Fitting a nanobody to a HicB-like antitoxin domain

How do you cover a patch of beta strands where greasy side chains lie beside charges of both signs? Burying the grease is favorable, but taking water away from a charge has a cost. That is the problem posed by our target, a HicB-like antitoxin domain-containing protein from a Candidatus Rokubacteria bacterium. Every structure and outcome here is a computed prediction, untested by experiment.

Here is the target: MPDDVEYKGWVIAAYSYPSDFGRWRPRAVVRIVAEGRLCIQAVPAPLDVTRATQEDAHAYAIEMAMKWIDEKG

And here is our starting nanobody: QVQLVESGGGLVQAGGSLRLSCAASGFTSDIVAMGWYRQAPGKQRELVAAIDNGGLTYYADFVKGRFTISRGNAKNTVYLQMNSLSVEDTAVYYCATYVLDPEYFGPDVYWGQGTQVTVSS

Predicted complex (target, then binder):
Amino acid sequence: MPDDVEYKGWVIAAYSYPSDFGRWRPRAVVRIVAEGRLCIQAVPAPLDVTRATQEDAHAYAIEMAMKWIDEKG
Amino acid sequence: QVQLVESGGGLVQAGGSLRLSCAASGFTSDIVAMGWYRQAPGKQRELVAAIDNGGLTYYADFVKGRFTISRGNAKNTVYLQMNSLSVEDTAVYYCATYVLDPEYFGPDVYWGQGTQVTVSS
Repeated sequence: MPDDVEYKGWVIAAYSYPSDFGRWRPRAVVRIVAEGRLCIQAVPAPLDVTRATQEDAHAYAIEMAMKWIDEKG
Repeated sequence: QVQLVESGGGLVQAGGSLRLSCAASGFTSDIVAMGWYRQAPGKQRELVAAIDNGGLTYYADFVKGRFTISRGNAKNTVYLQMNSLSVEDTAVYYCATYVLDPEYFGPDVYWGQGTQVTVSS
């Protein structure tokens, strides 16, 4: 498992999951503690996105999570 | 068949200690974090401590130095060691399990039934 990534106060972890034919679907989980609560949100890739390896899916997921965090403002 | 089994609550004198346990079973999806919340009458439920799959721990500011969260070796089990308890710690303590939904993108949170902790002065 790759190490967690800190980004703008969030902690990002890759949770990519298997798809057909040995491919992987990118998915991240982002975590933040705010206002006395642990907030956890899954950030999956669009359904048409897969990668050939888990490593590639994880990298995509982390970049995608950073964009999600940026858009959340 | 999803089960959260809590134990360790009860009545204790101020300055005393309790150890809460929560065992999660029957989950078919990935558990990404487990933790403890508490709720006193008339107050909002608030985070006490949490631990994620990577072992990273989160503590509420009011806990620092008194409570320790840990995971069991083999299972989806979490413990909360509570030391130096005071009357302000009196509450119902809830185990929380954060689970990824395989078909939707937000994690589901599963709650235990709660265990009462009562600290007498």

Numbering runs sequentially along each chain, with no antibody scheme. Every swap is in the binder, and each mutant is built on and compared with the best design so far, the baseline.

We begin with G54S in CDR2 and P107V in CDR3. The glycine has no steady partner, while the proline rests on target I40 and Q41. This pair is predicted to outperform the baseline, so both swaps carry forward. S54 hydrogen-bonds to target D4, and V107 adds target A42 to the proline's contacts. Either gain could be responsible.

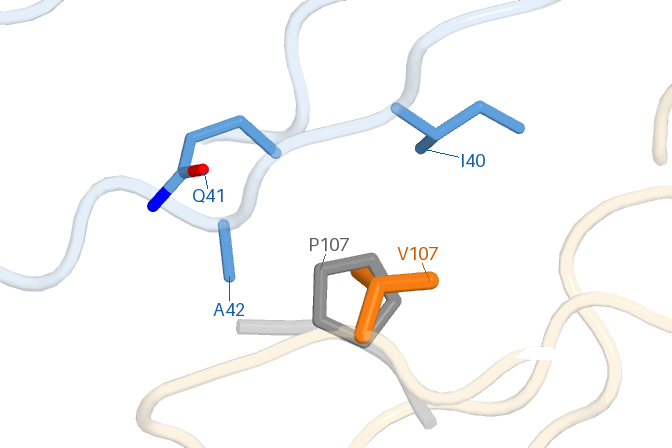
P107V beside target I40, Q41 and A42, with the old side chain gray, the new one orange and target residues blue. In every panel, a dashed line is a polar contact in that particular model; the text counts only contacts that most of the models share.

Next come Y58F in CDR2 and Y98Q in CDR3. Y58 lies against target V33 and L38; Y98 touches target L38 and I40 and hydrogen-bonds to the L38 backbone. The mutant is predicted to bind far less tightly than the baseline. No reliable pose emerges, so we can only suspect the loss of the Y98 contacts.

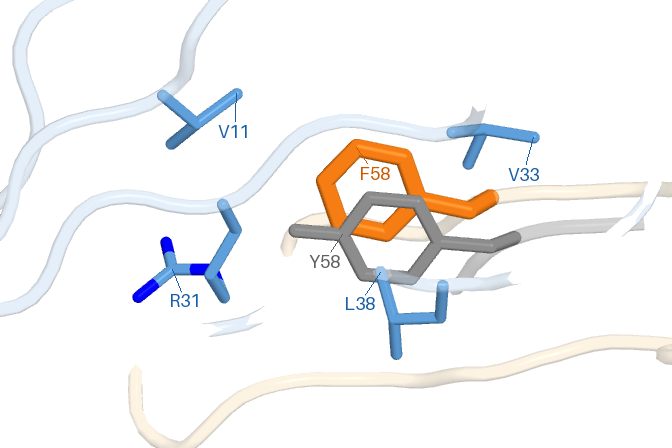
Y58F with target V11, R31, V33 and L38.

Now pair Y98H with N53S in CDR2, where the asparagine hydrogen-bonds to target Y15. The predicted effect on binding is negative. Serine keeps that bond, but H98 touches only target I40, which binder V32 lets go. The shorter histidine probably cannot reach target L38.

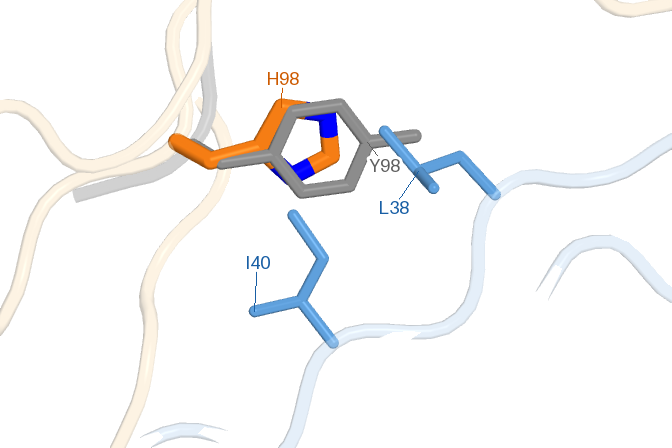
Y98H with target L38 and I40.

Y98W and V107W enlarge two residues that both touch target I40. In the model, this pair falls far below the baseline. Its placement is uncertain, though two indole rings may crowd one patch.

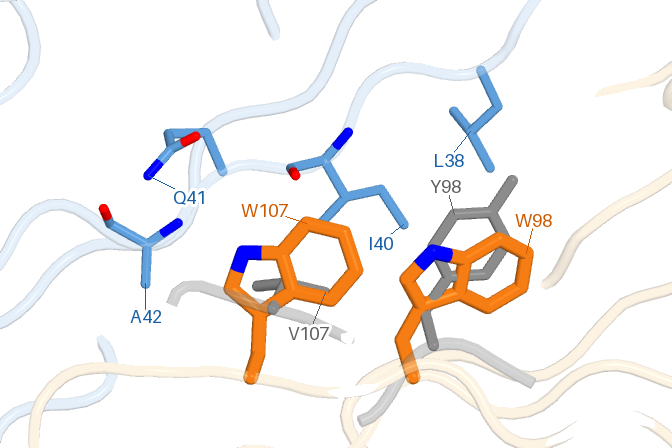
Y98W and V107W with target L38, I40, Q41 and A42.

S54D and Y98N replace the hydrogen-bond partners of target D4 and the target L38 backbone. Predicted binding is weaker than the baseline's. D54 sets one negative charge against another at target D4, and N98 retains only target I40. Both changes plausibly cost something.

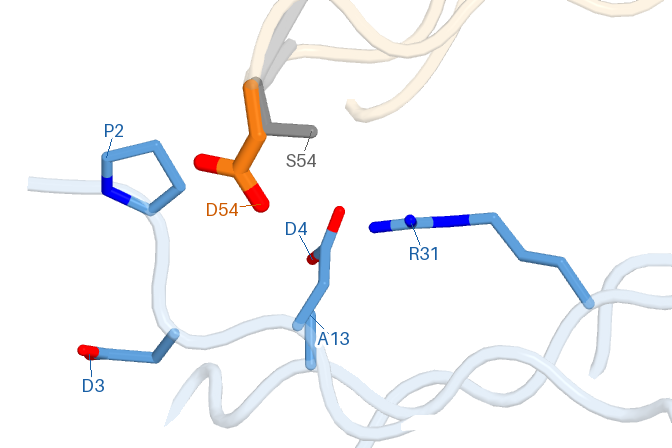
S54D with target D3, D4 and R31.

Take V32K in CDR1 with F105L in CDR3. The valine sits against target Y15 and I40, the phenylalanine against target P44. The computed effect on binding is strongly negative, and the binder finds no convincing position. Burying lysine's charge may be the difficulty.

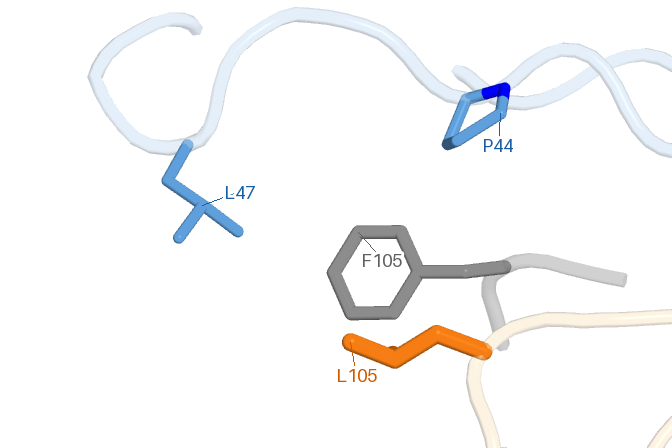
F105L, laid onto the earlier design's pose, with target P44 and L47.

Y98R and V107L return us to the residues covering target L38 and I40 through A42. They are predicted to underperform the baseline by a wide margin. Without a trustworthy pose, our guess is that arginine suits this greasy strand poorly.

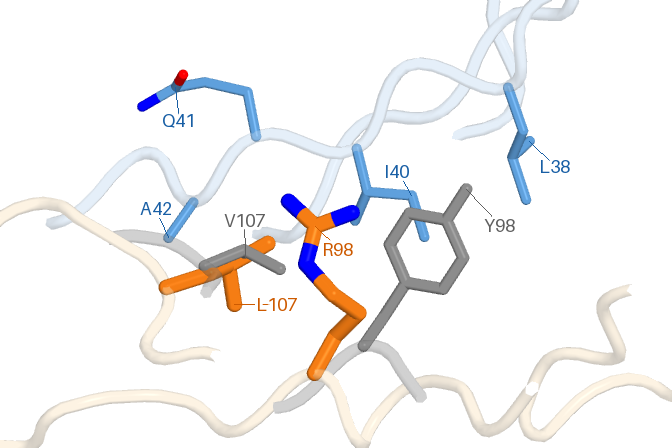
Y98R and V107L with target L38, I40, Q41 and A42.

What about A33K in CDR1 with F105Y? The alanine only grazes target L38 and I40, while F105 leans on target P44. This mutant is expected to bind far more weakly than the baseline. The geometry is unresolved, but a charge beside those hydrocarbon side chains could be costly.

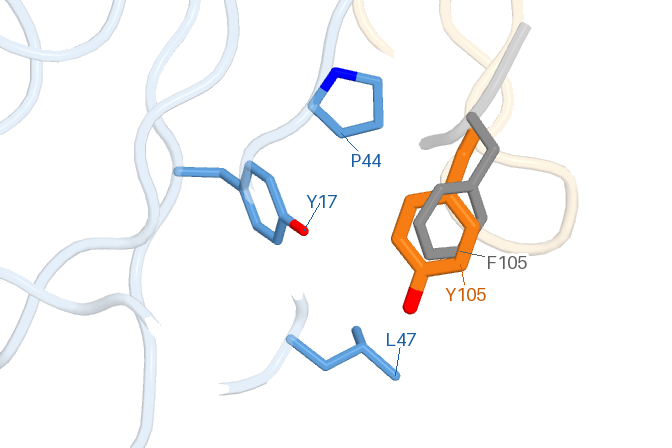
F105Y with target Y17, P44 and L47.

Y98L and F105S replace the rings lying over target L38, I40 and P44. The modelled effect on binding is sharply negative. We get no dependable complex, perhaps because CDR3 gives up too much contact surface.

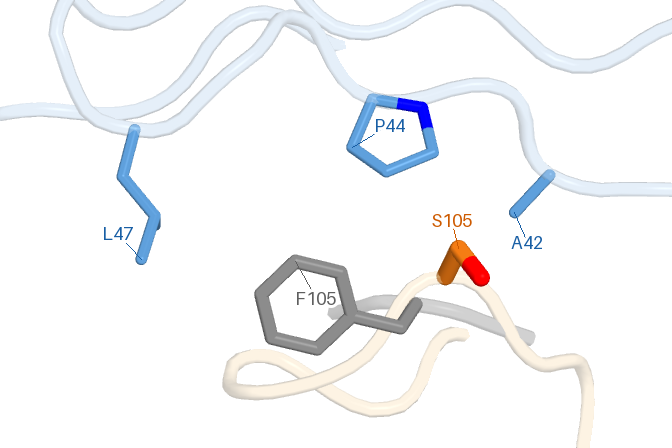
F105S with target A42, P44 and L47.

Consider D52H in CDR2 with V107D. D52 forms a salt bridge with target R31, though it lies near target D4; V107 covers target I40 through A42. The prediction puts this pair far behind the baseline, with no settled pose. Losing the bridge or burying a carboxylate could each explain that.

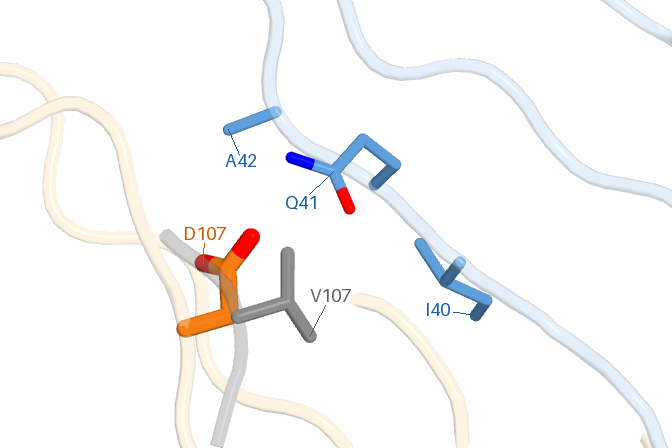
V107D, laid onto the earlier design's pose, with target I40, Q41 and A42.

V32I and A33L change neighbors, one touching target Y15 and I40, the other just brushing target L38 and I40. The mutant is predicted to bind more tightly and becomes the baseline. I32 adds target V29, and L33 reaches target R31. In the binder's framework, Y37 and L47 lose hydrogen bonds to the target backbone at L38 and G36, and L47 leaves target R37. The fuller CDR1 packing apparently outweighs those losses.

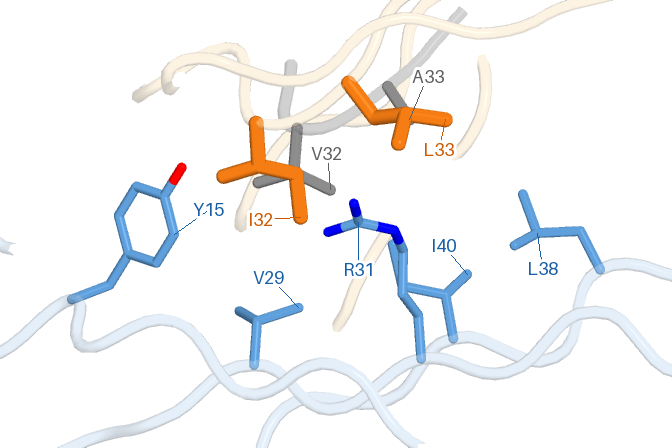
V32I and A33L with target Y15, V29, R31, L38 and I40.

Then we have Y58T with L100D in CDR3. Y58 now touches target V33, and L100 spans target Y15, R27 and V29. The predicted effect on binding is unfavorable. D100 gains a salt bridge with target R27 and CDR3 picks up other contacts, but D100 leaves target Y15, I32 leaves target I40, and T58 hardly reaches target V33. The gains seem not to repay the lost packing.

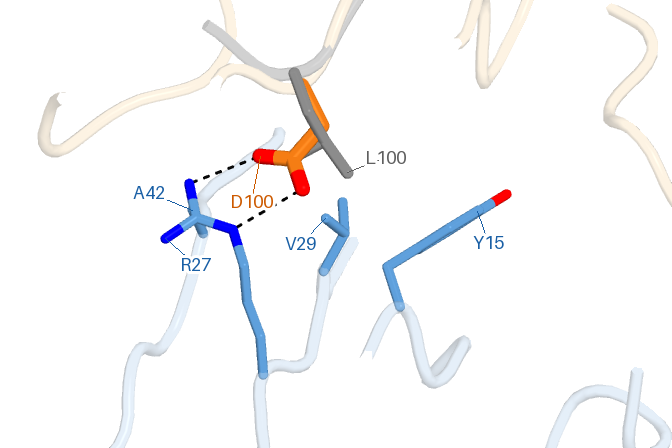
L100D with target Y15, R27 and V29.

I32V and N53R come next. The isoleucine contacts target Y15, V29 and I40, and the asparagine hydrogen-bonds to target Y15. This pair is predicted to beat the baseline, and both swaps stay. R53 forms a salt bridge with target D4, hydrogen-bonds to the target A14 backbone and lies along target Y15. Binder L33 now meets target L38 and I40, while V32 gives up I40 and S54 loses its bond to D4. Arginine's reach and charge are a likely explanation, though neither swap is tested alone.

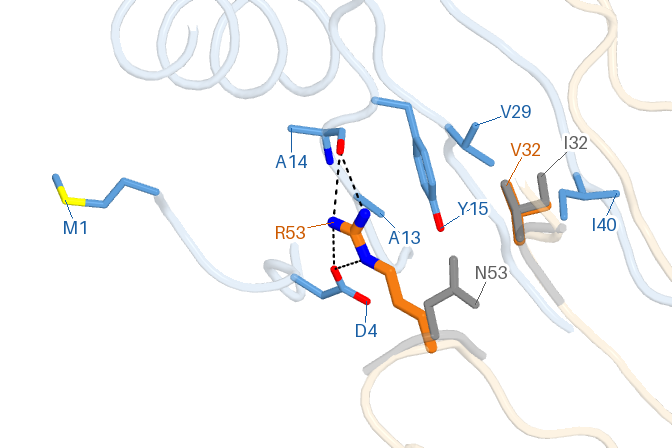
N53R and I32V with target D4, A14, Y15, V29 and I40.

At those same positions, try V32L and R53D, replacing the valine on target Y15 and V29 and the arginine paired with target D4. Predicted binding is far weaker than the baseline's. L32 adds target I40, D53 hydrogen-bonds to target Y15, and S54 regains target D4, but L33 loses target R31 and I40. Trading a salt bridge for an acid near another acid is the likely problem.

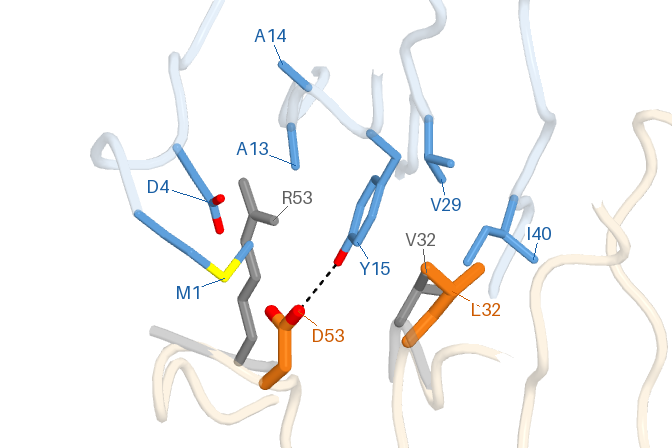
R53D and V32L with target D4, A14, Y15, V29 and I40.

V32F and L100S alter two residues that share target Y15 and V29. Their computed effect on binding is strongly negative. There is no credible pose to inspect, but the ring may be too bulky, and the serine too small and polar.

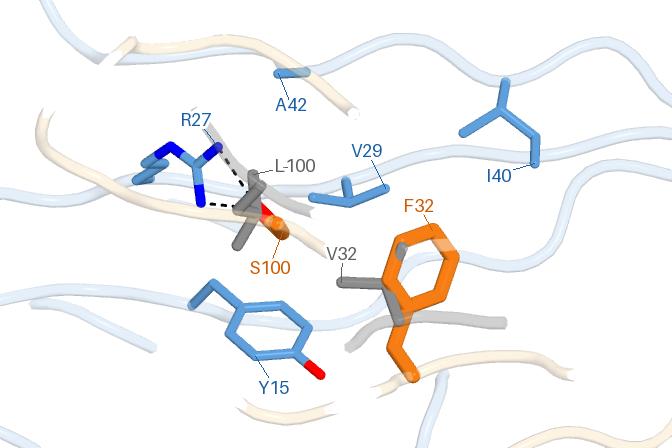
L100S and V32F with target Y15, R27, V29 and I40.

Now take L56W in CDR2 with V107Y. The leucine touches target V11, and the valine target I40 through A42. The pair is predicted to trail the baseline badly. W56 meets target R31 instead, and Y107 keeps only target I40. Binder D30 gains a salt bridge with target R27, but binder L33 and L47 lose packing, suggesting that the large rings disturb the fit.

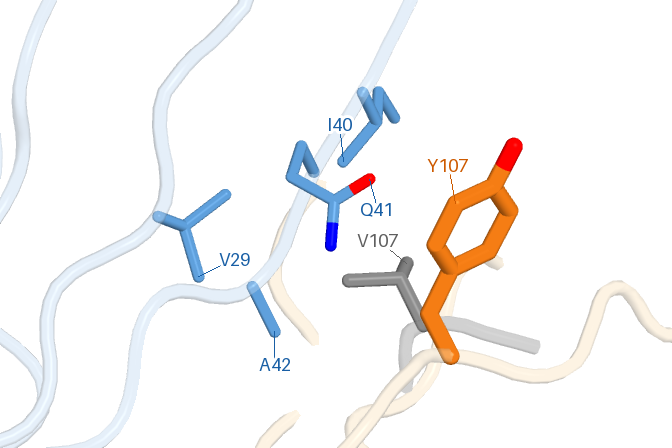
V107Y with target V29, I40, Q41 and A42.

V32W and V107Q replace one valine on target Y15 and V29 and another on target I40 through A42. This mutant is expected to bind far less tightly than the baseline. The pose shifts: W32 hydrogen-bonds to target D4 and touches target A13, V29 and R31, while CDR3 gains contacts with target R27. But Q107 has no steady partner, L33 leaves target L38 and I40, and D30 leaves target Y15. Making room for tryptophan may pull the binder off that greasy strand.

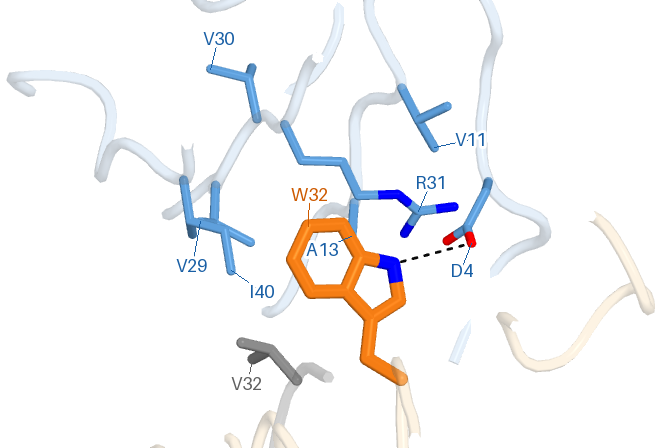
V32W with target D4, A13, V29 and R31.

The best design overall therefore carries A33L, N53R, G54S and P107V, and its predicted binding is far better than that of our starting nanobody.

Here is its sequence: QVQLVESGGGLVQAGGSLRLSCAASGFTSDIVLMGWYRQAPGKQRELVAAIDRSGLTYYADFVKGRFTISRGNAKNTVYLQMNSLSVEDTAVYYCATYVLDPEYFGVDVYWGQGTQVTVSS

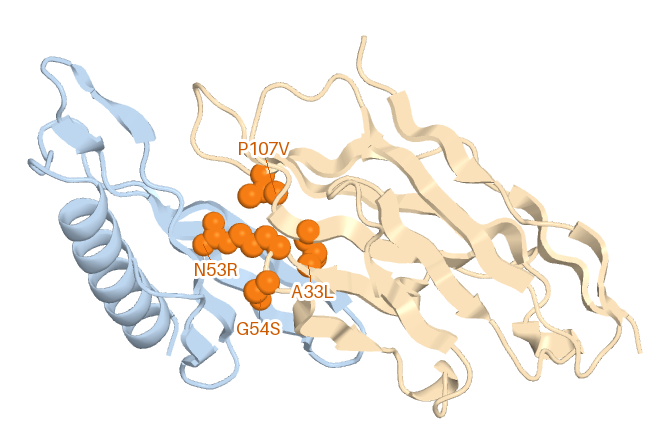
The whole final complex, with the target pale blue, the binder pale orange and side chains that differ from the start as orange spheres.

So what does this target want? The predictions favor a hydrophobic center of modestly sized side chains: binder V32 and L100 over target Y15 and V29, L33 against target R31, L38 and I40, and V107 along target I40 through A42. They favor tyrosine at binder position 98, over target L38 and I40, since every mutant replacing it fares worse. Around these, binder F105 covers target P44, L56 covers target V11, and binder L47 and Y58 cover target V33. They also favor matched charges, with binder D52 facing target R31 and binder R53 reaching target D4.

The swaps all come in pairs, so single-position lessons remain inferences. With that caution, the predictions argue against large rings at binder positions 32 and 107, charges in the hydrophobic center, and acids at 53 or 54, near target D4. They favor a close, greasy fit in the middle, with complementary charges beside it.